# Designing a minibinder for an Immunity protein 63 domain-containing protein

The target is a bacterial Immunity protein 63 domain-containing protein.

Target sequence: MIAQLKDLQKRKDLQEKIYEIGRIINAPRSWLIVLYQPVNDGSPYVSIQGEELFYTSSERGCEISRKPISSLDELMYFIFEGATSMMALDYELDNRVEGQDFRRIYFSKQIELMSKLSPQWGERCRKEIEEILSSSPYSS

Starting binder: MYYYRKKVAELMARGYSTEEAVDRALEELRELMRAAGAEGDEELERGFEELREEFRERIRANSR

Computed backbone of the complex, before any changes:
Amino acid sequence: MIAQLKDLQKRKDLQEKIYEIGRIINAPRSWLIVLYQPVNDGSPYVSIQGEELFYTSSERGCEISRKPISSLDELMYFIFEGATSMMALDYELDNRVEGQDFRRIYFSKQIELMSKLSPQWGERCRKEIEEILSSSPYSS
Amino acid sequence: MYYYRKKVAELMARGYSTEEAVDRALEELRELMRAAGAEGDEELERGFEELREEFRERIRANSR
């Protein structure tokens, strides 16, 4: 458990580390902000419940999703998976190949970005994508 | 609008078209709000319409 995130200085240190990592792929800083309370737009935040941490989303008081955070690496994975997902979408929208499943470019780009940050994150990302494709294969 | 964009991206990753992904993301959030006793929200609706228009413009510009 990373209960140290109750300490404001530890939150600052984490945020700076995330910004530093994000510079490797030019991720927009606004997509890397770690929140610790809801901000009414559904943006996920870290919720601290005793010794447990959760990556939580809520909209106007309604919980939309909740994922346990077992380690600092897990939290950073959630942050960068989200950021690289949106970077890959931007890339695909600007490089779309007509007649081709758009996910070919999208998934390839997301894996590339995650791999640049960490080989382990890239591998995890690829496996998660393989699971998606197993139930929703490329259509072209 | 970070979360709305991310939700749409997740649906598109599963193979929904841009239009379908926006429609489904909005309906999922509407359903969650209703289940929690909340009503529809103009900010929610506007946010998803802005995403829809952005995506339409970018796809059109790239299709030349």

Every structure and every effect on binding described here is computed, not measured.

## The helices around target D90

What happens when the starting binder takes R5E, T18G and I59L?

Prediction: The trio sharply diminishes binding, and no reliable pose emerges. R5, in helix 1, lies against target M86 and forms a salt bridge with target D90, which glutamate would probably repel. Helix 2's T18 only grazes target R96, while helix 3's I59 touches target L93 and R96.

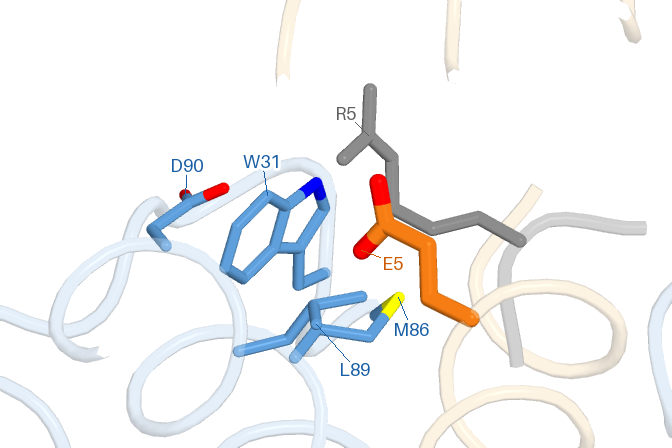
R5E, overlaid on the earlier pose near target M86 and D90, with the old side chain gray, the new one orange and target residues blue. These views use one predicted model apiece and draw its polar contacts as dashes; some don't hold up in repeat predictions, and the text doesn't count them.

What about R5H, R58H and N62K?

Prediction: Binding drops steeply, with no dependable placement. Both arginines pair with target D90, and R58 also with target D94, which the loop residue N62 touches. Shorter, mostly neutral histidines are unlikely to replace those salt bridges.

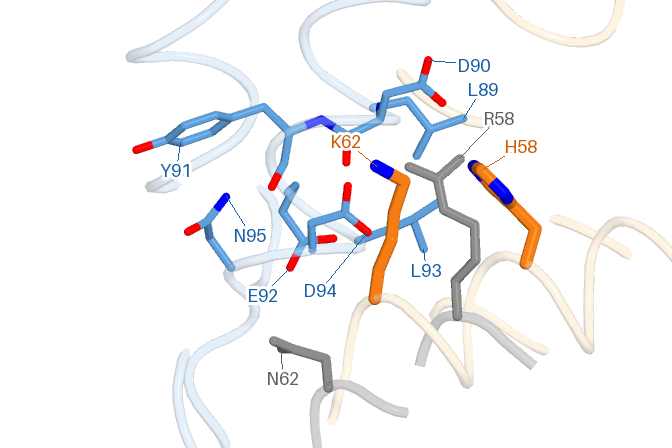
R58H and N62K, overlaid on the earlier pose near target D90, L93 and D94.

## The binder's N-terminus and loops

How do M1S, A36G and G47E fare?

Prediction: They boost binding, so this design becomes the template, the best so far and the base for further mutations. Where M1 has no lasting contact, S1 hydrogen-bonds to the backbone of target D41, and binder Y2 gains a bond to target G82's backbone. G36 loosens helix 2's contact with target C62, and position 47 stays unengaged. The new hydrogen bonds may explain the gain.

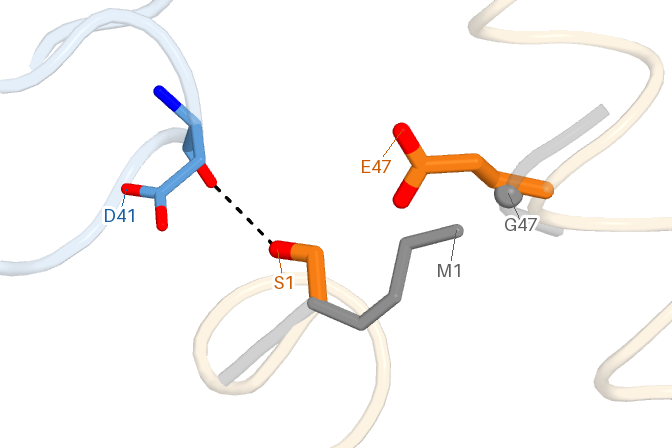
M1S and G47E, with target D41.

What do A38L, I59L and N62S do?

Prediction: Binding is greatly diminished, and the pose becomes uncertain. The template's A38, in a loop, has no stable contact, whereas I59 and N62 lie against the target's L93–R96 stretch. The contacts do not identify a cause.

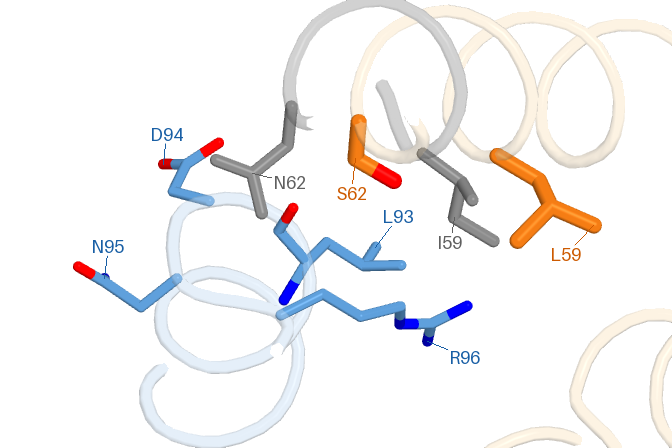
I59L and N62S, near target L93, D94 and R96.

How does the template respond to Y3W and M33L?

Prediction: The pair boosts binding and is carried forward. Y3 touches target G42 and I64; the larger W3 spreads across target G42, S43 and P44 and hydrogen-bonds to S43. In helix 2, L33 keeps methionine's contacts with target E59 and R60 and adds C62. Either improved fit could be responsible.

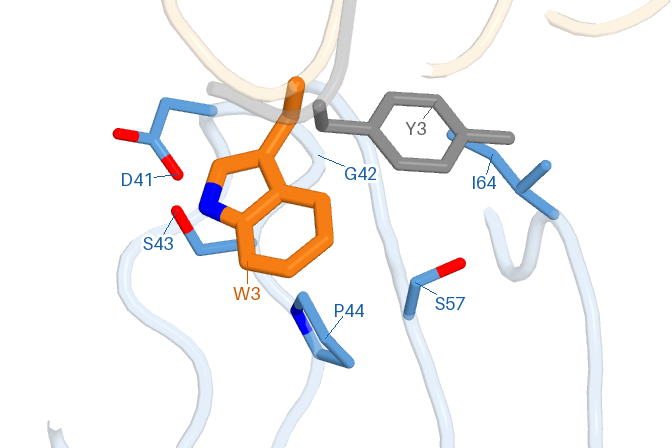
Y3W, beside target G42, S43, P44 and I64.

And W3Y with A25L and N62Q?

Prediction: This combination diminishes binding substantially. Tyrosine retains target G42 but gives up S43 and P44, and binder Y4 and K6 lose packing too. Position 25 stays off the interface and Q62 still touches target D94, making the smaller ring the likeliest cause.

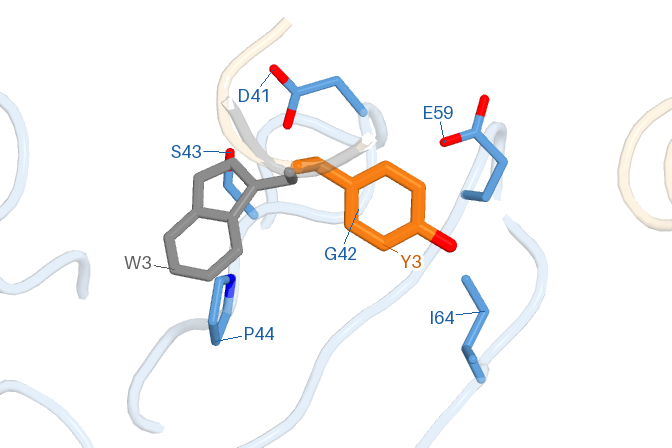
W3Y, beside the target's D41–P44 loop.

## Charged and aromatic side chains along the helices

What follows from K6D, R14Y and I59S?

Prediction: A large loss of binding, without a credible pose. K6, in helix 1, forms a salt bridge with target E81, so aspartate would put like charges together. Serine removes I59's hydrophobic contact with target L93. R14 bonds to target S136 through its backbone, which tyrosine could in principle still do.

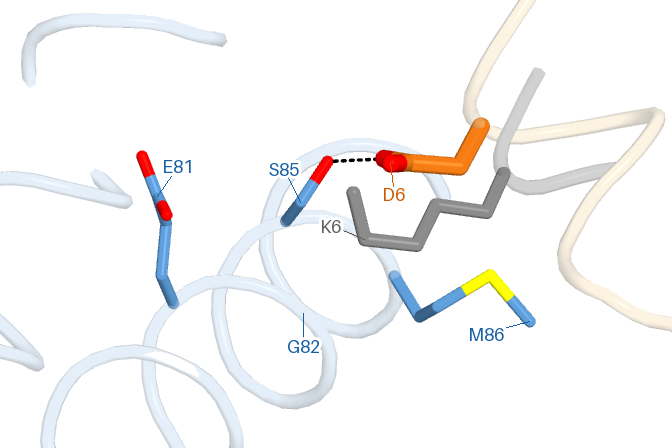
K6D, near target E81, G82, S85 and M86.

How about F55K, R58Y and N62V?

Prediction: Binding is heavily diminished, and the binder finds no convincing position. Lysine puts a charge where F55 meets hydrophobic target L89 and L93, tyrosine cannot make R58's salt bridges, and valine removes a polar group beside target D94. Any of these might contribute.

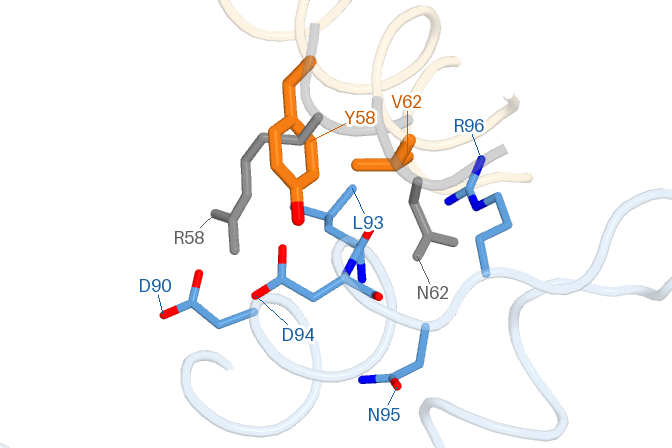
R58Y and N62V, overlaid on the earlier pose near target D90, L93 and D94.

What is the effect of Y16F, L32F and S63K?

Prediction: Together they diminish binding markedly. F32 extends leucine's contact with target I64 to C62 and E63, so touching more residues is no guarantee. Loop position 16 just brushes target F102 either way, and K63 loses serine's contact with target E98. These changes hardly explain so large a drop.

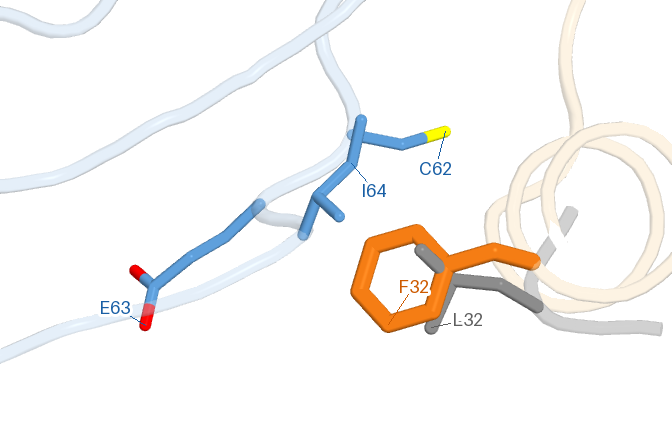
L32F, against target C62, E63 and I64.

Where do W3F, M12I and L33M lead?

Prediction: To much weaker binding and no trustworthy pose. Phenylalanine lacks the ring NH available to W3 for bonding with target S43. Branched isoleucine may fit differently from M12 against target L89 and F102, and M33 restores a residue that did not reach target C62.

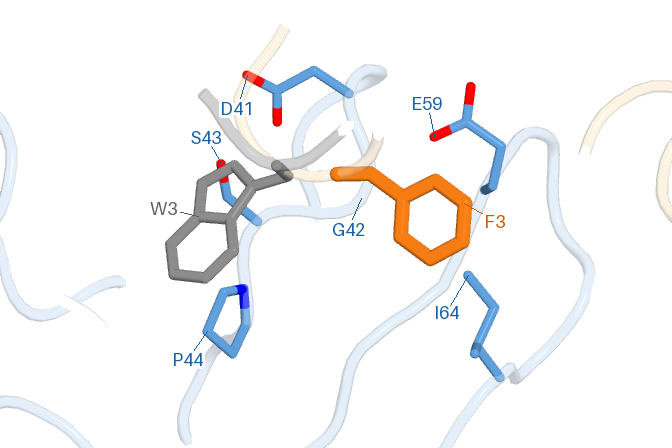
W3F, near target G42, S43 and P44.

## Around target L89, Y106 and R60

What do A9I, V22L and L32K bring?

Prediction: A boost in binding, and a new template. In helix 1, A9 scarcely reaches target L89 and Y106, while I9 rests against both, plausibly filling a hydrophobic gap. K32 keeps leucine's contact with target I64 and adds a hydrogen bond to its backbone; position 22 remains off the interface. Binder S1 and Y2 gain hydrogen bonds as Y4 and R5 lose contacts, so the credit may be shared.

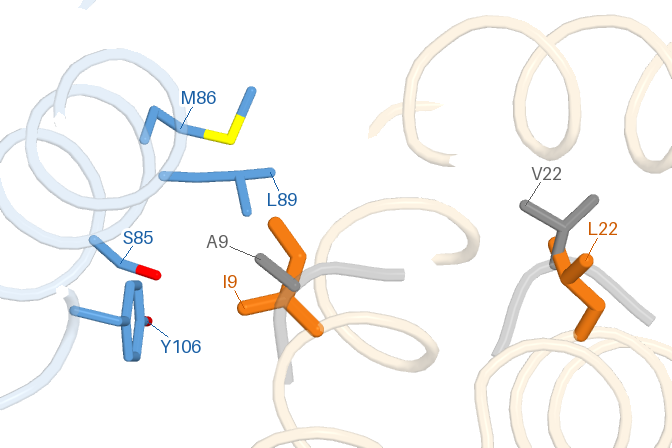
A9I and V22L, with target S85, M86, L89 and Y106.

How do E10D, A38L and F55M play out?

Prediction: Binding is boosted, and all three join the template. A38 only skims target C62, but L38 settles against target R60, whose long side chain offers a nonpolar surface. Binder K6 gains contact with target S85. These gains may outweigh K32's lost hydrogen bond and D10's new proximity to like-charged target E81. Position 55 has no persistent contact before or after. A38L also appeared in an earlier losing design, so context seems to matter.

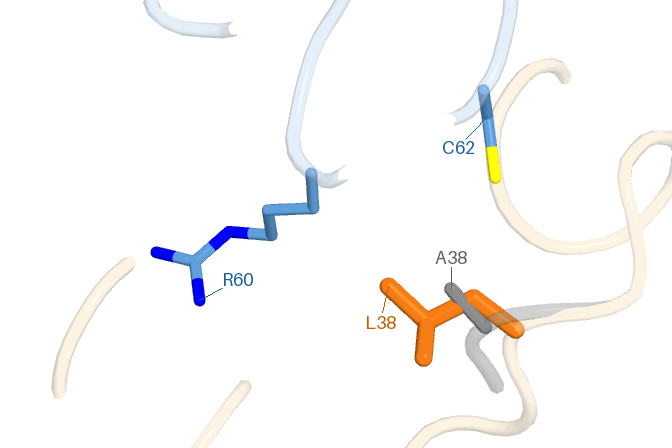
A38L, beside target R60 and C62.

What comes of K6Q, E47I and I59L?

Prediction: Binding is essentially unchanged, and the template stays. Q6 gives up the salt bridge to target E81, and I47 loses the one E47 now makes with target R60. Perhaps in compensation, L59 sits more firmly on target L89, K32 regains its hydrogen bond and D10's clash of charges disappears.

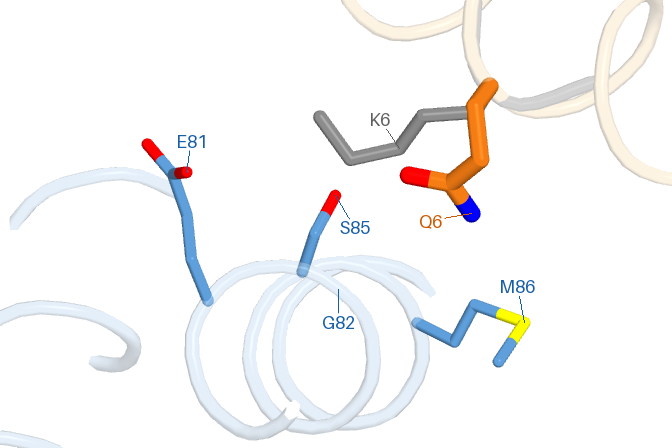
K6Q, near target E81, G82, S85 and M86.

## Along helix 1

What if S1M, W3Y and G36A restore the starting residues?

Prediction: Binding diminishes sharply. M1 cannot make S1's current hydrogen bond to target E59. Y3 still touches target G42 and I64 but loses the backbone hydrogen bond that W3 now makes with G42. A36 fits more closely against target C62, so the N-terminal losses seem the better explanation.

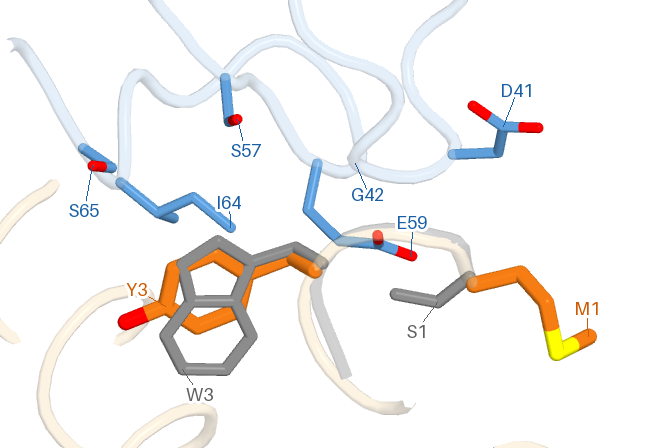
S1M and W3Y, near target D41, G42, E59 and I64.

How does M12I do alongside E47I and I59L?

Prediction: This design diminishes binding. As before, I47 loses the salt bridge with target R60 and L59 meets target L89. Those mutations were tolerated with K6Q, which casts suspicion on M12I. Yet both methionine and isoleucine touch target F102, so the contacts leave the loss unexplained.

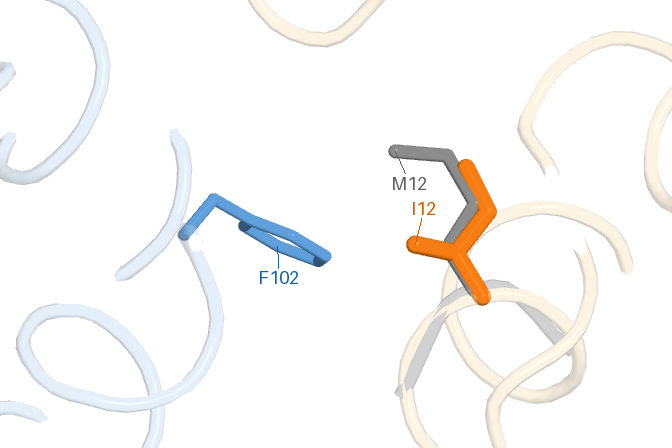
M12I, beside target F102.

What do K6P, M12W and R14E do to the template?

Prediction: They greatly diminish binding, and the binder adopts a different pose. P6 touches target W31 instead of E81 and S85, W12 leaves target F102, and E14 loses R14's contacts with target I132 and S136. Proline probably distorts helix 1, though its effect is not isolated.

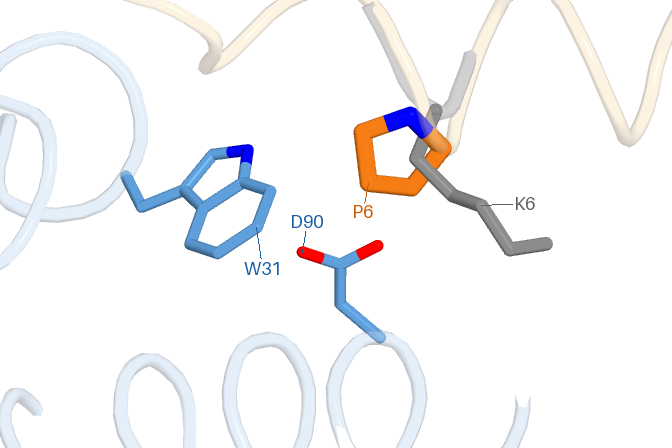
K6P, with the old binder overlaid on the new pose, near target W31 and D90.

## What this target wants

The best design is the template completed by E10D, A38L and F55M. It has a confidently modelled interface and is predicted to bind far better than the starting binder.

Final binder: SYWYRKKVIDLMARGYSTEEALDRALEELREKLRAGGLEGDEELEREFEELREEMRERIRANSR

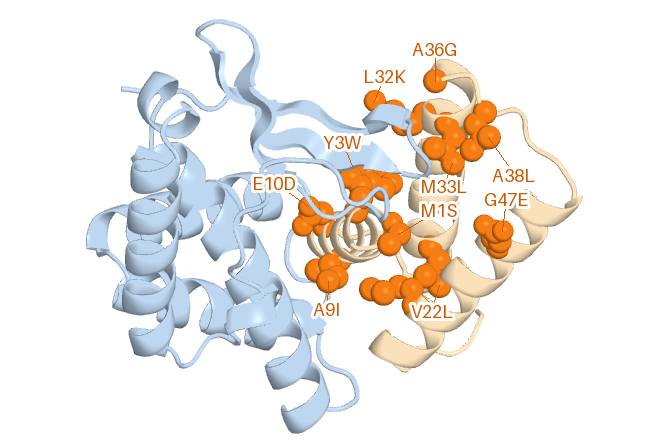
The final complex, with the target pale blue, the binder pale orange and side chains that differ from the start as orange spheres.

Because mutations came in groups, the preferences at single positions are inferences. At the binder's N-terminus, the predictions favor a small hydrogen-bonding S1 near target E59, with Y2 and a large aromatic W3 along the target's D41–P44 loop. Further along helix 1, they favor hydrophobic I9 against target L89 and Y106, and flexible M12 on target F102. Binder A13 and R14 add backbone hydrogen bonds to target R103 and S136.

Binder L29, K32 and L33 cover the target strands around E59, C62 and I64 with aliphatic chains, while L38 and L44 flank target R60. Positive binder residues suit the target's acids: K6 at E81 and R58 at D90. Binder E47 pairs with target R60, although its salt bridge and K6's were lost together in one design at no predicted net cost.

The predictions argue against smaller rings at position 3, isoleucine or tryptophan at 12, aspartate or proline at 6, and replacing R58. Changes to R5 and N62 also appeared only in designs predicted to bind much more weakly.